# Nanobody replacements against a Streptomyces SH3b domain-containing protein

Target, an SH3b domain-containing protein from Streptomyces: MITAPSAGAVTNPKCNLDEPDQTYYKIKTNNVNLRKGPATSYGSLGQLTKGTKFTYYCTKTYPTPVWWYGKVTSGAHKGVTGWVRSDYVTY

Starting nanobody: EVQLVESGGGLVQPGRSLTLSCAASGFSESRGIRGWYRQAPGKQRELVAAIRRSSTYQADSVKGRFTISRDNAKNSIYLQMNSLRPEDTALYYCAAYPLGKAPDYWGQGTQVTVSS

Predicted starting complex, target first:
Amino acid sequence: MITAPSAGAVTNPKCNLDEPDQTYYKIKTNNVNLRKGPATSYGSLGQLTKGTKFTYYCTKTYPTPVWWYGKVTSGAHKGVTGWVRSDYVTY
Amino acid sequence: EVQLVESGGGLVQPGRSLTLSCAASGFSESRGIRGWYRQAPGKQRELVAAIRRSSTYQADSVKGRFTISRDNAKNSIYLQMNSLRPEDTALYYCAAYPLGKAPDYWGQGTQVTVSS
């Protein structure tokens, strides 16, 4: 049984790479969907604006494009975990 | 412009080893994804291995035999291929997914042929 300690966990079963990362990341452009899964076919949890802070948890590297799973740490969606395309993330 | 150049392919006998290299230029960020893919004649291109920072992934078909690594100073990734089998015969491509850039970049490939 999945337990409560996995809530907000830095892993996701859809990821294939999951090294912890302390780099401060941000969203590159406006209107970036924070998605429920690592493809555009998954529903959106909301749109992120340029400069929204994002903490990396793990990656799905296939099929392309590459998706990051992580937590939004600023703005209207602060505290929400979800997926963004890696090309929309920058330093 | 982003460029990826593979090297190290060749003809080898089964059971032998090869090391593939992929040097990248045109970007300096190091937090993106790098990977190795392969395509055999008549087959779809498949992911072989991927790396971000020091975390690695290898496909089940090569797990235990192939190892991906990177050298940030040379902006390069490597694929150590041990215990090669005829089924590993393919054109091997490296790929890069740098942060804040276009979705993906590919090299032109290096041929690996495993046969007697």

The target site combines an acidic loop (Asp18, Glu19, Asp21), aromatic residues (Tyr25, Tyr56, Trp68, Tyr91) and a stretch from Thr59 to Val66. Initially, the binder's CDR2 loop meets the acidic residues, while CDR1 and CDR3 share Tyr25 and Tyr91.

All structures and binding effects here are computed, not measured. Numbering is sequential along each chain, not by antibody convention. Each trial is compared with the parent sequence, the best design so far, and only improvements carry forward.

## Trial 1: I51L, P103L

Do I51L and P103L strengthen or weaken the complex?

Prediction: They weaken it. Binder residue 51 only grazes target Leu17 either way, while Leu103 loses proline's faint contact with target Arg85 and Asp87. These small differences do not explain the result.

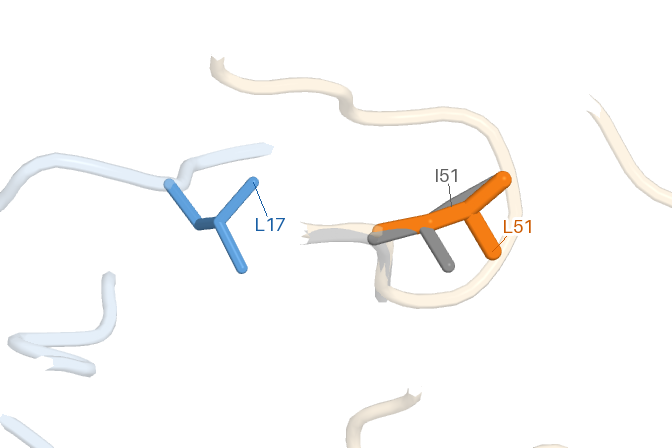
I51L near target Leu17, with the old side chain gray, the new one orange and the target blue. Each close-up shows one of several predicted models, with close polar atoms joined by dashes; a bond that most other predictions lack is treated as absent in the text.

## Trial 2: S55K, K101Y

What do S55K and K101Y do to affinity?

Prediction: They reduce it. Binder Ser55 hydrogen-bonds to target Asp18 and Glu19, whereas binder Lys101 is peripheral. The variant cannot be placed reliably, so its contacts are unknown.

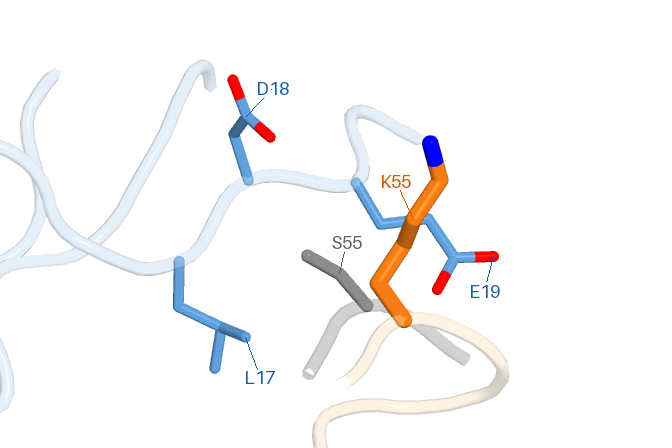
S55K beside target Leu17, Asp18 and Glu19.

## Trial 3: A50K, I51L, R52S, P103A

Would I regret ordering A50K, I51L, R52S and P103A?

Prediction: Probably; binding gets much worse. No dependable binding mode emerges. Three of the original residues only brush the target, but binder Arg52 forms a salt bridge with target Asp21. Losing it plausibly contributes.

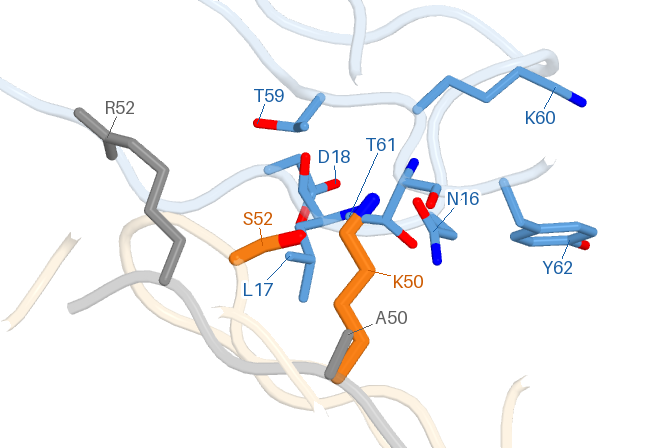
R52S and A50K overlaid on the parent's pose, near target Leu17, Asp18 and Thr61.

## Trial 4: S55F

Does S55F strengthen or weaken the complex?

Prediction: It weakens it. The variant's placement is uncertain. Phenylalanine may be too bulky and nonpolar for the spot where serine hydrogen-bonds to the target's acidic loop.

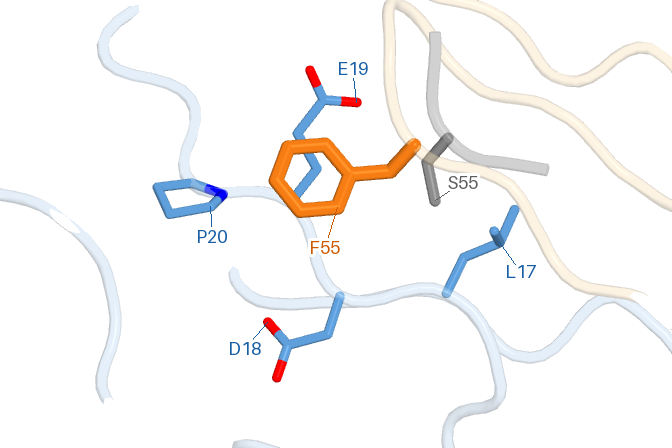
S55F beside target Leu17 through Pro20.

## Trial 5: S55G

What does S55G do to affinity?

Prediction: It reduces it sharply. The binder has no clear position on the target. Glycine removes the side chain lying against target Glu19 and adds flexibility, which may unsettle CDR2 in this parent sequence.

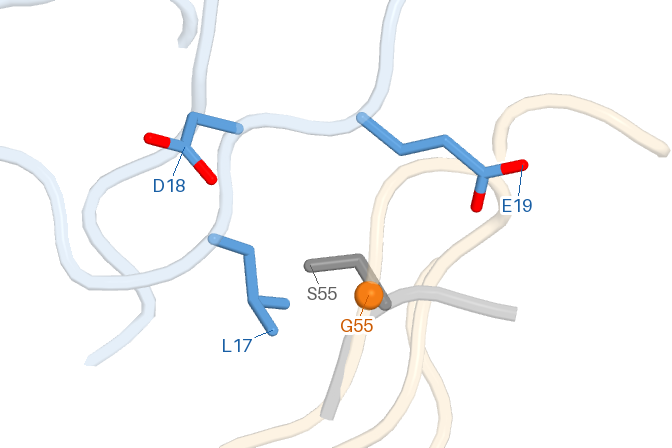
S55G overlaid on the parent's pose, beside target Leu17, Asp18 and Glu19.

## Trial 6: E29V, R53Y

Would I regret ordering E29V and R53Y?

Prediction: Probably; binding gets far worse. Binder Glu29 rests on target Tyr91, and binder Arg53 pairs with target Asp21. Tyrosine cannot supply that positive charge, but the new contacts are unresolved and either replacement could be responsible.

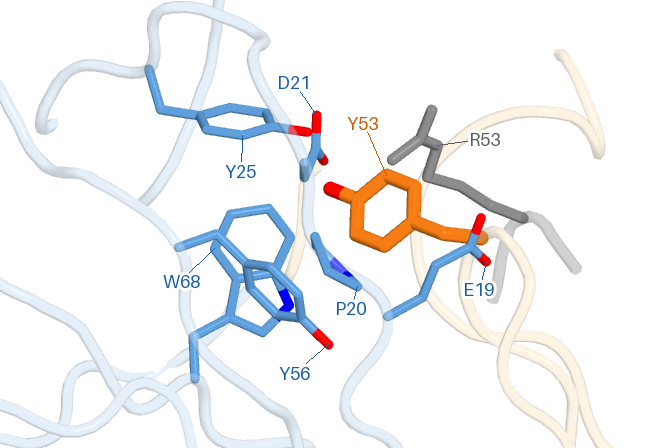
R53Y overlaid on the parent's pose, near target Glu19, Pro20 and Asp21.

## Trial 7: R52Y

Does R52Y strengthen or weaken the complex?

Prediction: It weakens it greatly. Arginine makes a salt bridge to target Asp21, hydrogen-bonds to Tyr25 and lies against Tyr56. Tyrosine yields no convincing arrangement, suggesting that this spot needs arginine's charge and reach.

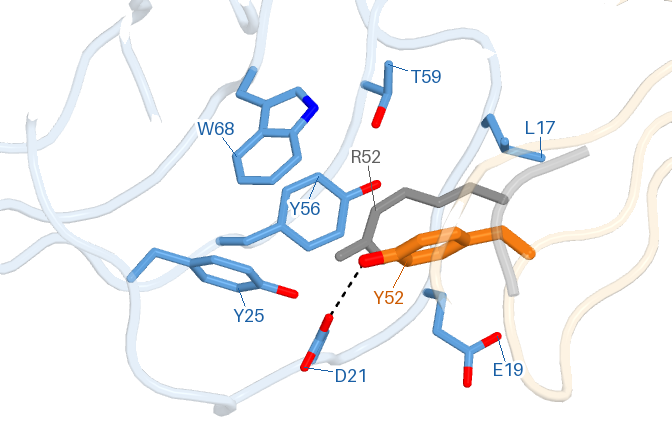
R52Y among target Asp21, Tyr25 and Tyr56.

## Trial 8: R31I, Y97F, K101Y, P103A

Would I regret ordering R31I, Y97F, K101Y and P103A?

Prediction: Probably; binding gets worse. Binder Ile31 still touches target Tyr25 and Tyr91 but lacks arginine's hydrogen bond to Thr23, and binder Glu29 leaves Tyr91. Binder Phe97 keeps the contacts with target Thr64 and Val66, while positions 101 and 103 remain marginal. No single cause is isolated.

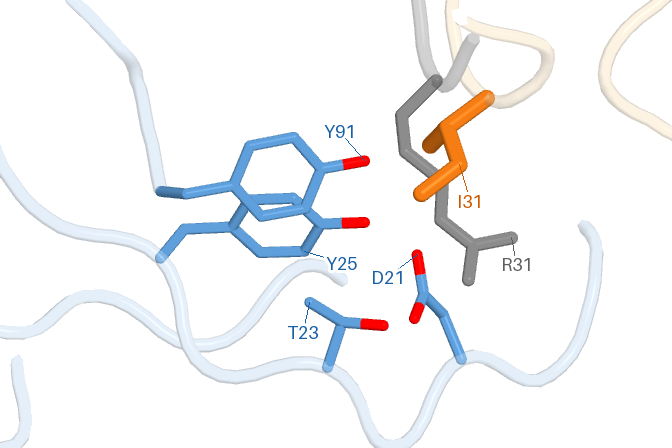
R31I near target Thr23, Tyr25 and Tyr91.

## Trial 9: R31S, I33L, S54Y, P103E

What do R31S, I33L, S54Y and P103E do to affinity?

Prediction: They raise it. Binder Ser31 trades arginine's hydrogen bond with target Thr23 for bonds with Tyr25 and Tyr91, whose hydroxyls suit a polar partner. Binder residue 33 shifts from target Leu17 and Thr59 to Val66, keeping Thr61.

Binder Tyr54 gives up serine's side-chain bond to target Glu19, but lies against Glu19 and Pro20 and hydrogen-bonds to the Pro20 backbone. Binder Glu103 makes no lasting contact. All four enter the parent sequence, their separate contributions unresolved by this trial.

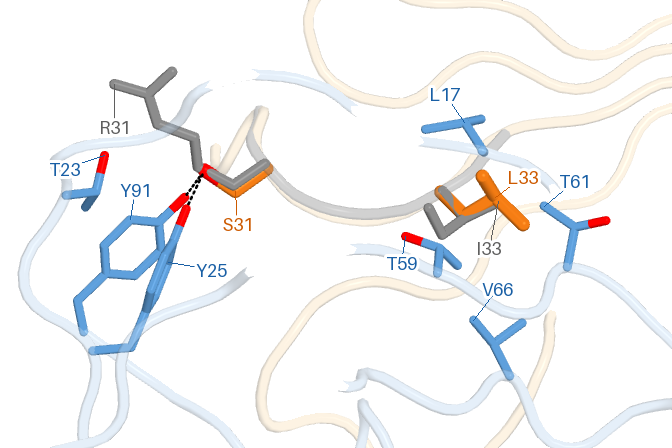
R31S and I33L among target Tyr25, Thr61, Val66 and Tyr91.

## Trial 10: Y54S

Does Y54S strengthen or weaken the complex?

Prediction: It weakens it. Serine keeps the backbone hydrogen bond to target Glu19 but loses the ring's packing and the bond to Pro20. This single reversal supports Tyr54, perhaps because it covers more of the loop.

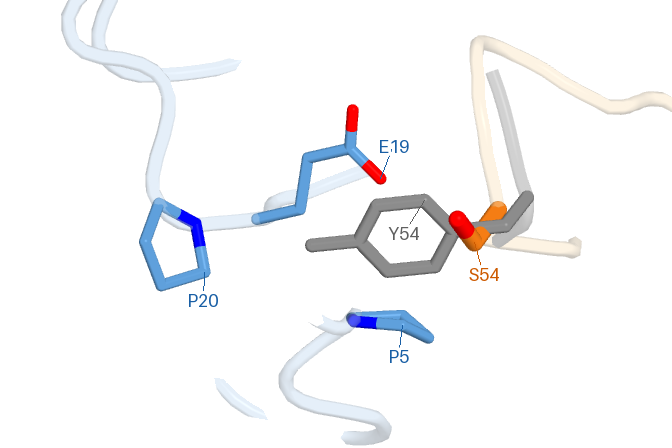
Y54S near target Pro5, Glu19 and Pro20.

## Trial 11: E103P

What does E103P do to affinity?

Prediction: It raises it. Where glutamate has no steady partner, proline rests against target Asp87, and binder Leu99 gains contact with target Ser86. Removing a negative charge near Asp87 or stiffening CDR3 may help. Pro103 returns to the parent sequence.

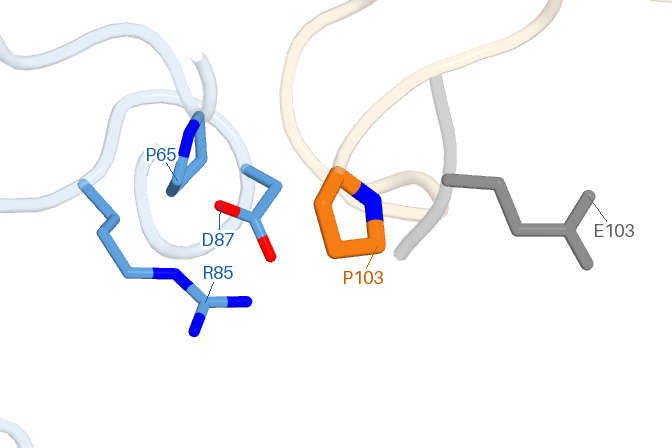
E103P near target Pro65, Arg85 and Asp87.

## Trial 12: L99F, K101T

Would I regret ordering L99F and K101T?

Prediction: Probably; binding gets much worse. Binder Phe99 keeps leucine's aromatic neighbors and exchanges target Ser86 for Val89 and Thr90, while position 101 stays peripheral. Binder Ser31 loses its packing and backbone bond with target Tyr91, and binder Pro103 leaves target Asp87. The larger ring may displace nearby contacts.

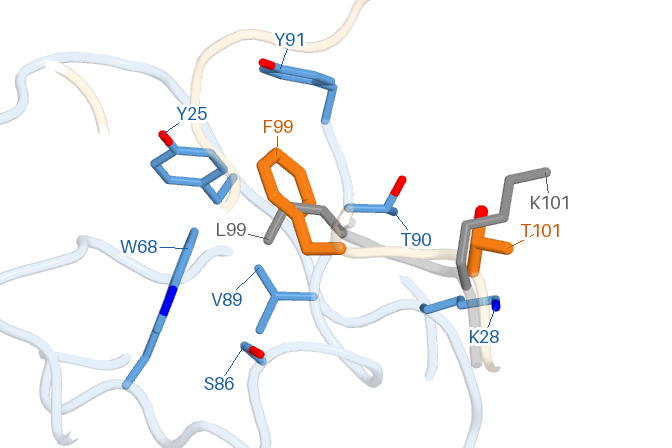
L99F and K101T with target Tyr25, Lys28, Trp68 and Tyr91.

## Trial 13: R52V, G100V, K101H, P103Q

Do R52V, G100V, K101H and P103Q strengthen or weaken the complex?

Prediction: They weaken it severely. Binder Val52 cannot reproduce arginine's salt bridges, now to target Glu19 and Asp21. Binder Val100 may obstruct the backbone hydrogen bonds that glycine makes with target Lys28, Asp87 and Val89. Without a trustworthy structure, both explanations are tentative.

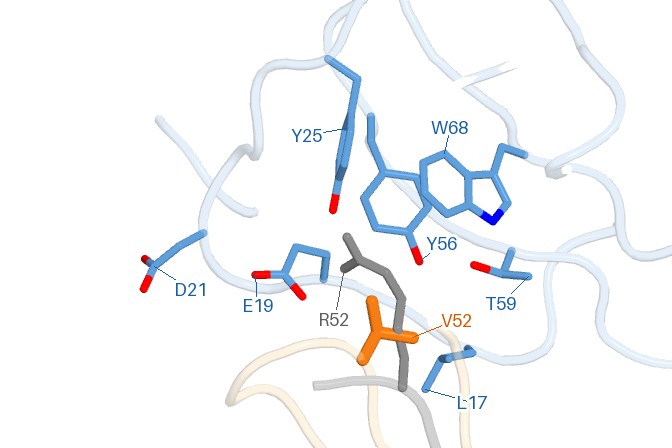
R52V among target Glu19, Asp21, Tyr25 and Tyr56.

## Trial 14: S55G, D104E

What do S55G and D104E do to affinity?

Prediction: They raise it. Binder Gly55 loses serine's side-chain contacts but keeps the backbone bond to target Glu19. Binder Glu104, one carbon longer, hydrogen-bonds to target Thr64, which aspartate only skims. Both join the parent sequence.

S55G alone fares badly in trial 5. Glu104 may offset its cost, or earlier replacements such as neighboring S54Y may change what position 55 needs.

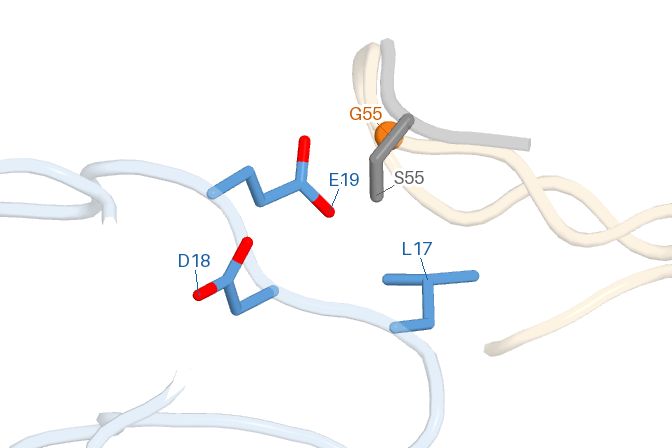
S55G beside target Leu17, Asp18 and Glu19.

## Trial 15: G55N, T56Y, P98R, G100A

Would I regret ordering G55N, T56Y, P98R and G100A?

Prediction: Probably; binding gets far worse. Binder Thr56 and Pro98 hardly meet the target, but both glycines bond to it through their backbones. Even a methyl group at position 100 might hinder that approach, though the new geometry is uncertain and no replacement is isolated.

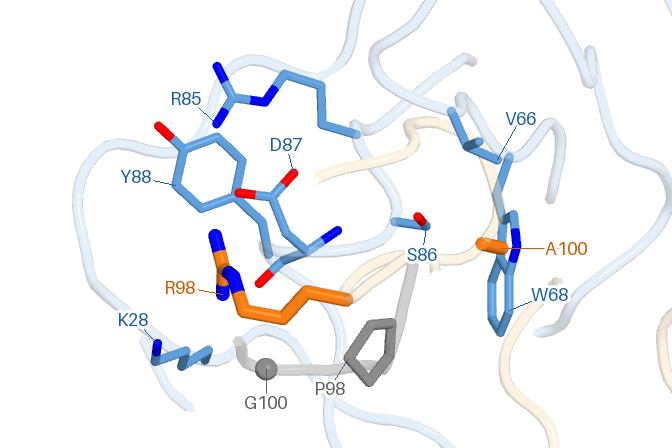
G100A and P98R overlaid on the parent's pose, near target Lys28, Trp68 and Asp87.

## Trial 16: L99F

Does L99F strengthen or weaken the complex?

Prediction: It weakens it greatly. Phenylalanine still meets target Tyr25, Trp68 and Tyr91. However, binder Gly100 loses its backbone bonds to target Asp87 and Val89, and binder Ser31 loses its backbone bond to target Tyr91. The ring seems too large to fit without disturbing its neighbors.

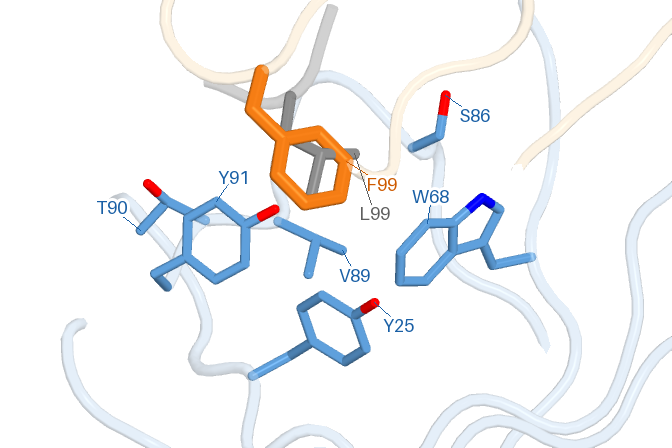
L99F among target Tyr25, Trp68, Val89 and Tyr91.

## What this target wants

The best design comes from trial 14. It carries R31S, I33L, S54Y, S55G and D104E, has a confidently modelled interface, and is predicted to bind far better than the starting nanobody.

Final sequence: EVQLVESGGGLVQPGRSLTLSCAASGFSESSGLRGWYRQAPGKQRELVAAIRRYGTYQADSVKGRFTISRDNAKNSIYLQMNSLRPEDTALYYCAAYPLGKAPEYWGQGTQVTVSS

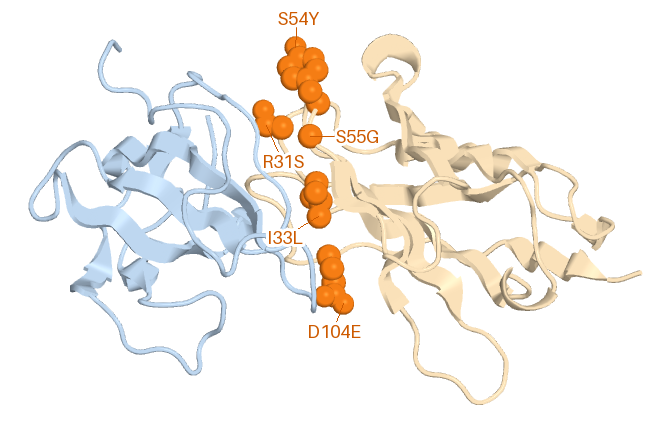
The final complex, with the target pale blue, the binder pale orange and side chains that differ from the start as orange spheres.

At the target's acidic loop, the predictions favor positive charge from binder Arg52 and probably Arg53, with backbone hydrogen bonds from positions 53 to 55 to target Glu19. They prefer tyrosine to serine at 54, although its contacts with target Pro20 are absent from the final model.

At the aromatic patch, they favor binder Leu99 beside Gly100, whose backbone bonds directly to the target's. Proline is preferred to glutamate at 103. The binder's small polar Ser31, aliphatic Leu33 and longer acidic Glu104 have support only in combinations.

The predictions argue against removing the arginines at 52 and 53, placing phenylalanine at 99 or adding bulk at 55 and, less certainly, at 100. Glycine at 55 is favored only in the company of other replacements.